# Side-chain swaps in a minibinder against a RelE/StbE toxin

The target is a bacterial type II toxin-antitoxin system mRNA interferase toxin of the RelE/StbE family.

Target sequence: MIKISWDQGFKRVYRKKVKNDDELKSRFWGAVEMFAKDPFQSRLRTHKLTGKLDGLWAFSVSYDCRVIFKFLSKKEILLIDIGGHDEVY

Starting binder: SKREAMQALIALGDLIFDTEDENSKAAQRAAAELAGEEVNEEEDPDEARERLPPPLQAVVSSVEERAASRINSSLEHMAEVERLEQ

The two are predicted to dock like this:
Amino acid sequence: MIKISWDQGFKRVYRKKVKNDDELKSRFWGAVEMFAKDPFQSRLRTHKLTGKLDGLWAFSVSYDCRVIFKFLSKKEILLIDIGGHDEVY
Amino acid sequence: SKREAMQALIALGDLIFDTEDENSKAAQRAAAELAGEEVNEEEDPDEARERLPPPLQAVVSSVEERAASRINSSLEHMAEVERLEQ
């Protein structure tokens, strides 16, 4: 399974955007569970980013919401950001 | 059940991400006392953490490592529940 960790800024974004949105919170933790079991499941649309976010990756939480992360190793990731398309690119 | 395990994971996440970091607050108070300053309790805790002396940053980091371990243990438990249902 993939091990999950987060950087200092992710807690701030979670408190601002996820904490008080029960639907998003449920979808976020569901997506994290799916990712930990199989990071490249088609529903997650996990993909590497380019441009200014080169070296980072994304997986989908919902239609218009995704998590930005990086690999610390083959089996460990660091969560960086969560938000909509325009907010995280 | 898997539903119960997911609800436990959500509750754990709320506890970890929503809860004020008491160790960070204690470290901020200690740093302010050493500098002869007053604590700014209105400051964003994450920004205050970045300003801490390195030994105090290490203490706060240890708390965060334990939090990550709890999340990952919950995810492993969910995987085990799923295996036993096969």

All structures and binding outcomes described here are computed predictions, and none has been measured.

## 1. M78V

What happens when M78V shortens a side chain in the binder's third helix?

Result: Predicted binding is stronger, and this mutant becomes the baseline, the design on which further swaps are made. Valine rests against target E33 as methionine does, while binder L75 gains contact with target I4 and binder A79 with target K37. The compact side chain may let the helix settle closer.

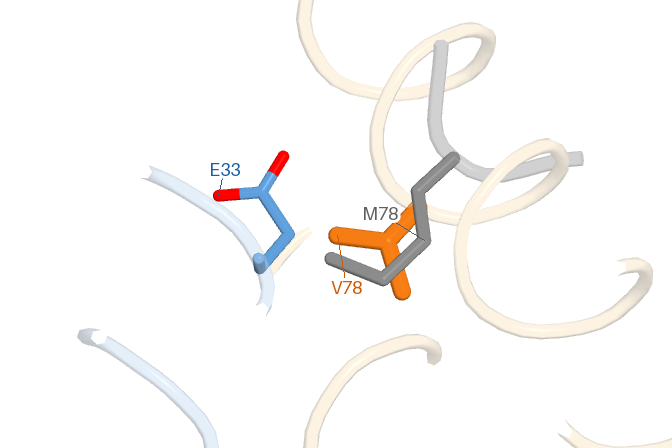
M78V beside target E33, with the old side chain gray, the new one orange and target residues blue. These views use one predicted model apiece and draw its polar contacts as dashes; the text counts only contacts that most of the models share.

## 2. I16V

Does trimming a methyl group from helix 1 with I16V matter?

Result: The mutant ranks about level with the baseline and is set aside. Either side chain reaches target W6, so the methyl seems dispensable. Binder S24 also gains a hydrogen bond to target K11.

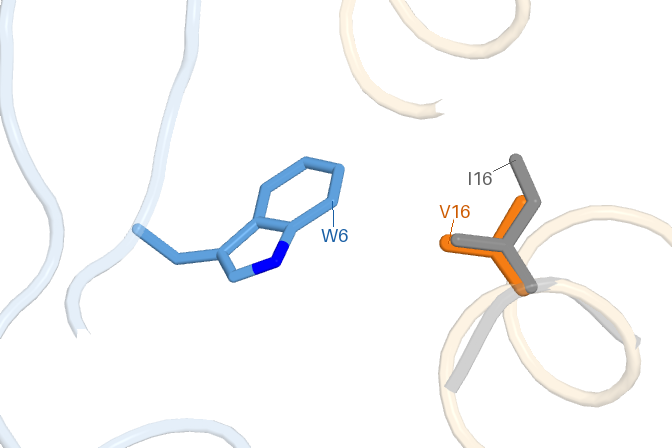
I16V next to target W6.

## 3. M6F, L75R, A79E

How does M6F in helix 1 combine with L75R and A79E in helix 3?

Result: The predicted effect is strongly negative, and no reliable binding pose emerges. In the baseline, binder M6 touches target W29 and E33, binder L75 meets target I4, V32 and E33, and binder A79 meets target M1 and K37. Added bulk or charge could disrupt this packing, but no single swap can be blamed.

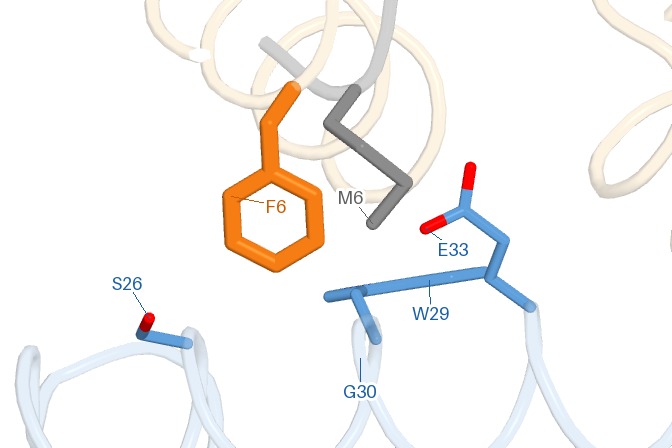
M6F among target S26, W29, G30 and E33.

## 4. V78G

What if V78G removes this helix 3 side chain altogether?

Result: Predicted binding is weaker, so valine stays. Glycine only grazes target E33, and binder A79 loses its contact with target K37. Reduced packing and glycine's low preference for helices are both plausible causes.

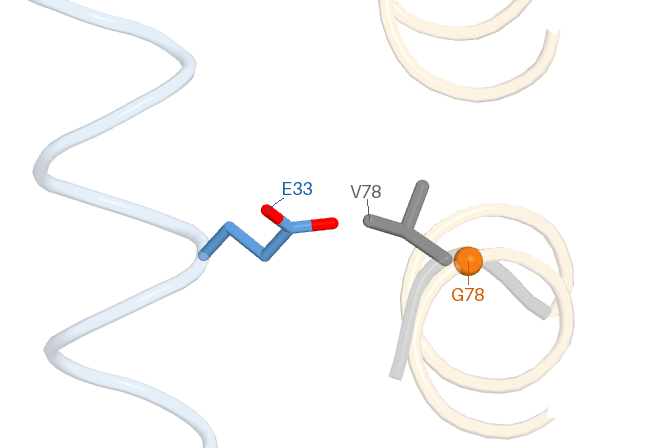
V78G opposite target E33.

## 5. D46R

What does reversing a charge in helix 2 with D46R do?

Result: Predicted binding is essentially unchanged, and aspartate stays. Arginine trades contact with target Q8 and a salt bridge to target R12 for a bridge to target D7. With some new packing elsewhere, the gains and losses may cancel.

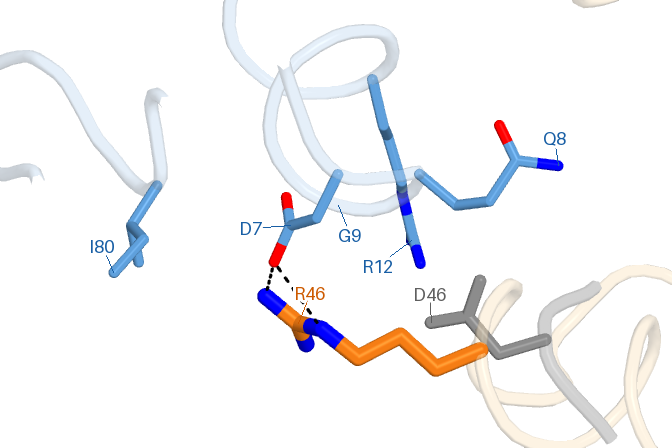
D46R near target D7, Q8 and R12.

## 6. F17V

How does the binder respond to F17V in helix 1?

Result: It ranks far lower, so phenylalanine is retained. The ring lies among target W6, F10, K11, Y14 and W29. Valine keeps W6 and Y14 and picks up target R15, but is probably too small to fill this aromatic pocket.

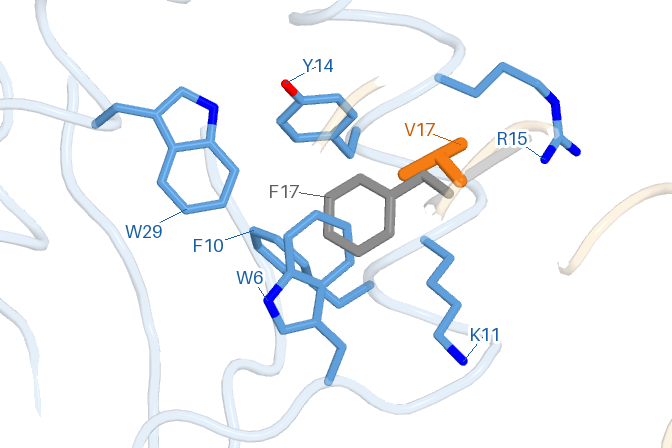
F17V amid target W6, F10, K11, Y14, R15 and W29.

## 7. N72L

What follows when N72L puts a nonpolar side chain in place of an amide on helix 3?

Result: Predicted binding is much weaker, and the binder cannot be placed with confidence. Asparagine lies against target K3 and I4 and hydrogen bonds to the I4 backbone. Leucine's side chain is similar in size but cannot form that bond, which likely explains the loss.

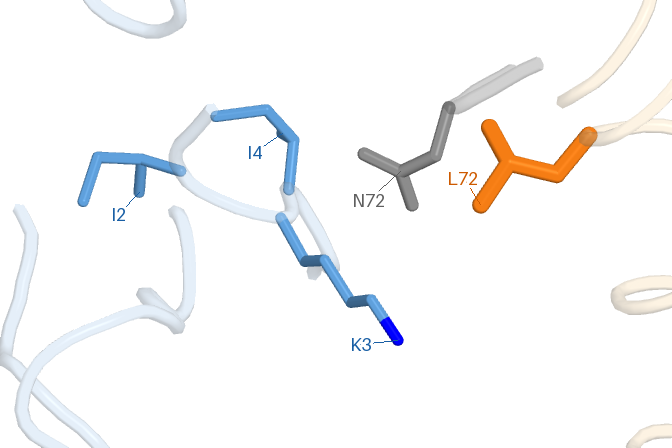
N72L overlaid on the earlier design's pose, with target I2, K3 and I4.

## 8. D18P, A68I, V78I

Where does a mutant with D18P in helix 1 and A68I and V78I in helix 3 rank?

Result: It ranks far lower, with an uncertain pose. In the baseline, binder D18 forms a salt bridge with target K19, while binder A68 and V78 touch target W6 and E33 respectively. Proline may distort the helix and the isoleucines may crowd the interface, though these effects cannot be separated.

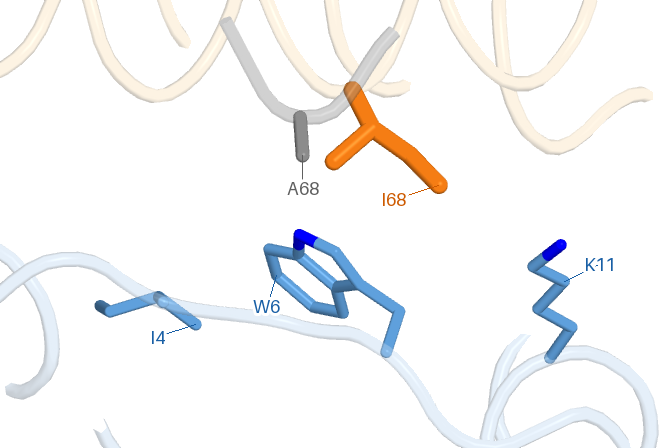
A68I with target I4, W6 and K11.

## 9. K2R, L75G, V78I

What comes of K2R in helix 1 together with L75G and V78I in helix 3?

Result: The predicted effect is large and negative, leaving no dependable pose. Arginine preserves the positive charge that sits near target K37, and isoleucine enlarges the side chain facing target E33. Glycine removes the leucine that spans target I4, V32 and E33, a plausible cost that is not tested alone.

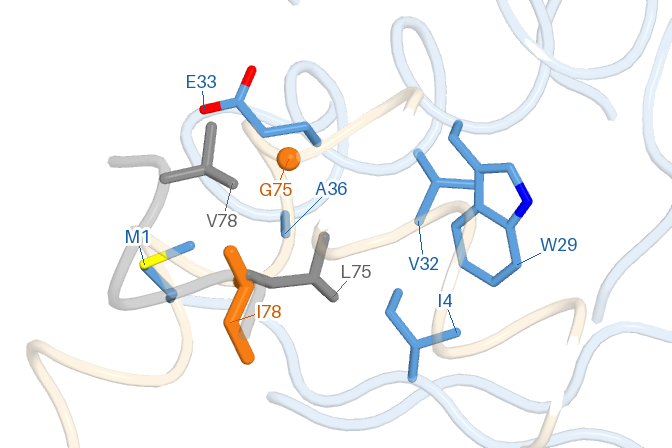
L75G and V78I overlaid on the earlier design's pose, near target I4, V32 and E33.

## 10. V78R

How does V78R, a positive charge on helix 3, fare?

Result: Predicted binding is far weaker, and valine remains. Arginine does form a salt bridge with target E33, but binder M6 loses contact with that residue and binder L75 with target I4. Taken with methionine and glycine, this suggests that a compact fit matters more here than charge pairing.

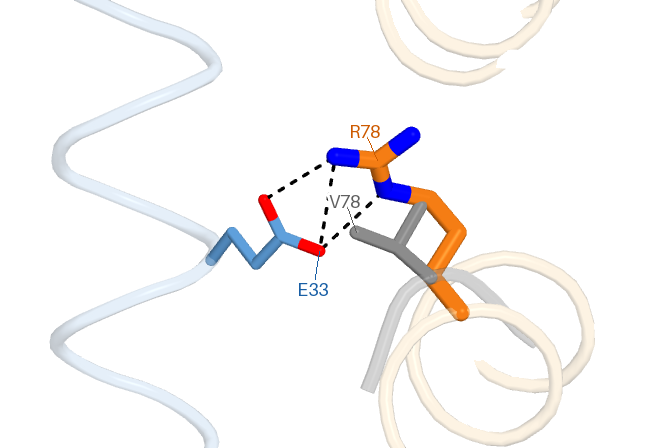
V78R facing target E33.

## 11. G13A

Does adding a methyl group to helix 1 through G13A change anything?

Result: The predicted effect is neutral, so the baseline stands. Alanine packs against target W29, which glycine hardly reaches, but binder F17 loses contact with target K11, perhaps offsetting the gain.

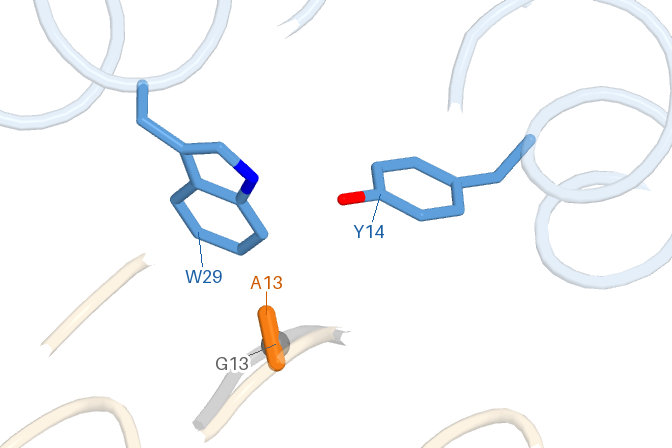
G13A beside target Y14 and W29.

## 12. M6V, E82Q

What is the effect of pairing M6V in helix 1 with E82Q in helix 3?

Result: The pair ranks much lower and yields no trustworthy pose. Valine may be too short to reach target W29 and E33 as methionine does. Glutamine removes a like charge near target E33 but also gives up the salt bridge to target K37. Either swap could be responsible.

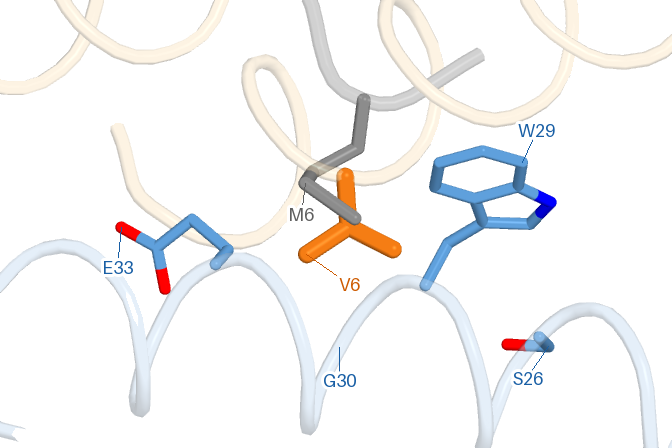
M6V among target S26, W29, G30 and E33.

## 13. E82D

What if E82D shortens that helix 3 acid?

Result: The ranking hardly moves, and glutamate stays. Aspartate still pairs with target K37 and still sits near target E33, so either length appears to serve.

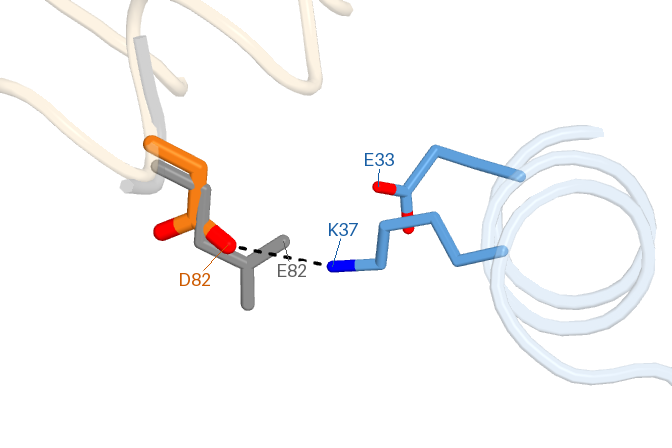
E82D with target E33 and K37.

## 14. E64H

How does E64H in helix 3 compare with the baseline?

Result: Predicted binding is about the same, and the swap is not kept. Glutamate's hydrogen bond to target Q8 gives way to one with the backbone of target W6, a residue that histidine also leans against. Binder R49 gains contact with target Q8. The two arrangements seem comparable.

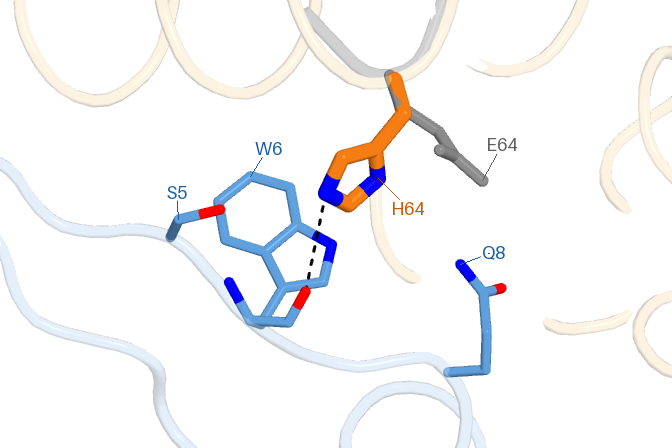
E64H near target S5, W6 and Q8.

## 15. D21Y

What happens when D21Y brings an aromatic ring to helix 1?

Result: The predicted effect is positive, making this the new baseline. Tyrosine gives up aspartate's salt bridge with target R15 but stays against it, and may offer the arginine a broader surface. Meanwhile, binder D46 switches its salt bridge from target R12 to K11, and binder R49 meets target Q8.

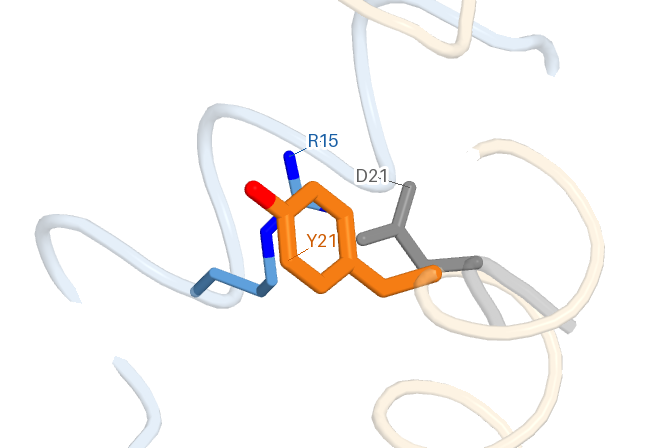
D21Y alongside target R15.

## 16. L9E, D18N

How do L9E and D18N, both in helix 1, act together?

Result: Predicted binding is much weaker, and the pose is unresolved. Glutamate puts a charge where leucine covers target W29, while asparagine forfeits the salt bridge to target K19. Both are plausible costs, and their shares are unknown.

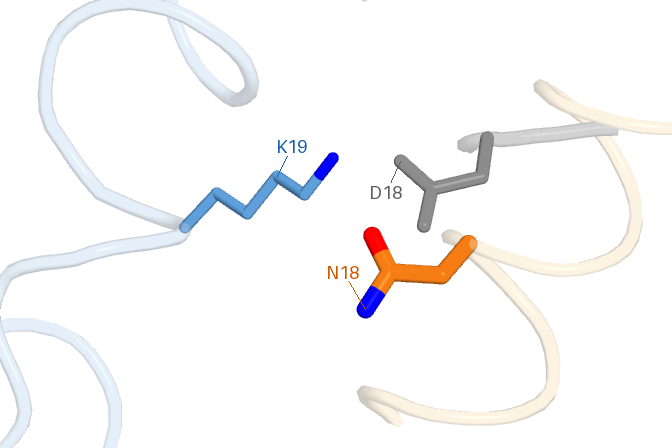
D18N next to target K19.

## 17. I16V, A67L

What does I16V in helix 1 do when joined by A67L in helix 3?

Result: This mutant ranks higher, and both swaps enter the baseline. Valine maintains contact with target W6. Alanine only brushes W6, and leucine has no consistent target partner, although binder I10 gains contact with target S26. I16V alone is neutral on an earlier baseline, hinting at a role for leucine or the combination, but the contacts do not clearly explain the gain.

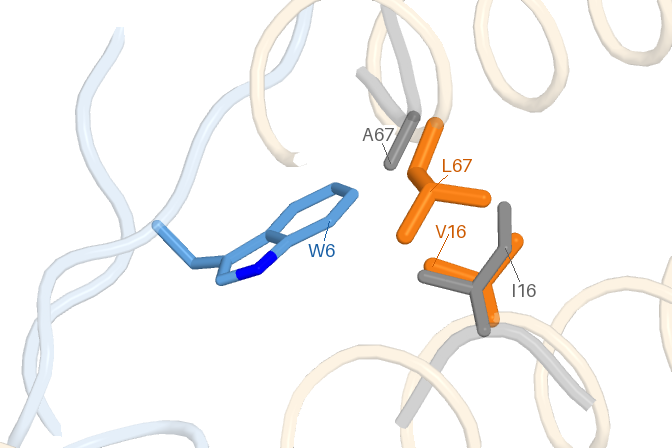
I16V and A67L with target W6.

## 18. E20L, N23L, R49E

Where do E20L and N23L in helix 1, plus R49E in helix 2, take the design?

Result: Predicted binding is stronger, and all three carry forward. Binder L20 still lies against target W6 and K11, without glutamate's hydrogen bond and salt bridge. Position 23 has no lasting target contact before or after. R49E turns a like charge near target K11 into a salt bridge and adds a hydrogen bond to target Q8.

Elsewhere, binder E64 gains a hydrogen bond to target W6, and binder D46 loses its bridge to target K11. Better charge matching may help, but no swap is isolated.

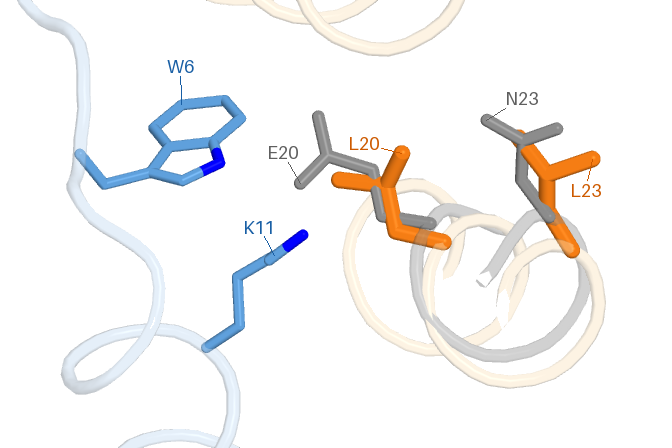
E20L and N23L with target W6 and K11.

## 19. L75I

Does moving a side-chain branch with L75I in helix 3 make a difference?

Result: The predicted effect is negligible, and leucine stays. Isoleucine keeps contact with target E33 but loses target I4 and V32, and binder M6 loses target E33. The contacts do not explain why these losses are tolerated.

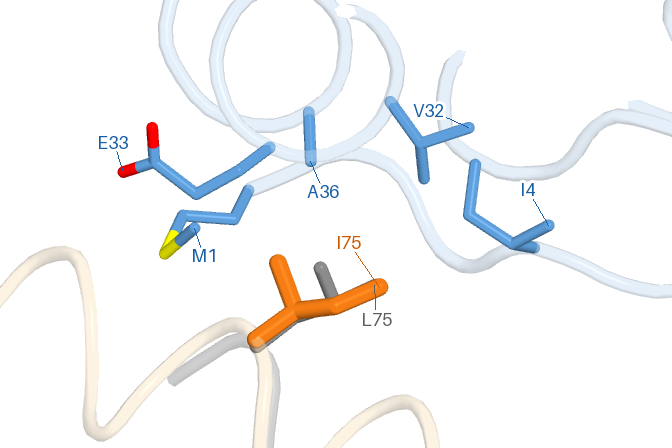
L75I near target I4, V32 and E33.

## What does this target want from a binder?

The best design overall is mutant 18, which carries I16V, E20L, N23L, D21Y, R49E, A67L and M78V. It ranks far higher than the start, and its interface is confidently predicted.

Final binder: SKREAMQALIALGDLVFDTLYELSKAAQRAAAELAGEEVNEEEDPDEAEERLPPPLQAVVSSVEERLASRINSSLEHVAEVERLEQ

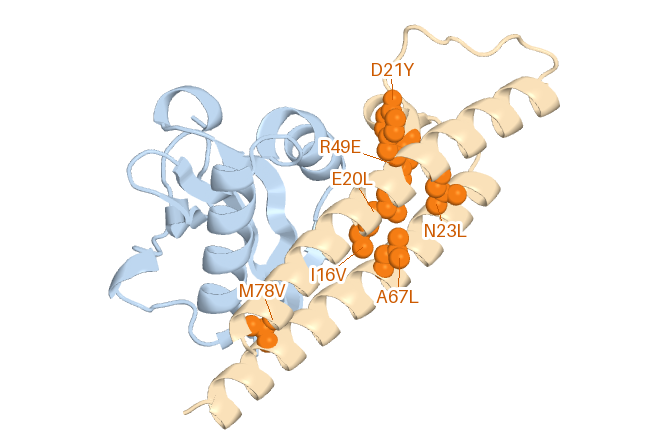
The final complex, with the target pale blue, the binder pale orange and side chains that differ from the start as orange spheres.

The predictions favor a nonpolar face on helices 1 and 3 that covers target W6 and W29. Single swaps argue most clearly for a large aromatic at binder position 17, an asparagine at 72 to hydrogen bond with the backbone of target I4, and a compact valine at 78. Binder M6, L9 and L75 also look worth preserving, although that evidence comes from combined swaps and isoleucine is tolerated at 75. Binder I10 and I71 contribute to the same face but are untested.

Around this core, the predictions favor tyrosine at binder position 21 against target R15. The best design also sets acids at positions 14, 18, 49 and 82 opposite target K25, K19, K11 and K37 respectively, though no mutant isolates the value of those charges. Binder positions 13, 16, 46 and 64 tolerate the swaps tried.

The changes to avoid are shrinking binder F17, making N72 nonpolar, and putting glycine or arginine at 78. Charges on the nonpolar face and proline in helix 1 are suspect as well. A new salt bridge does not by itself ensure stronger predicted binding, particularly when nearby packing is lost.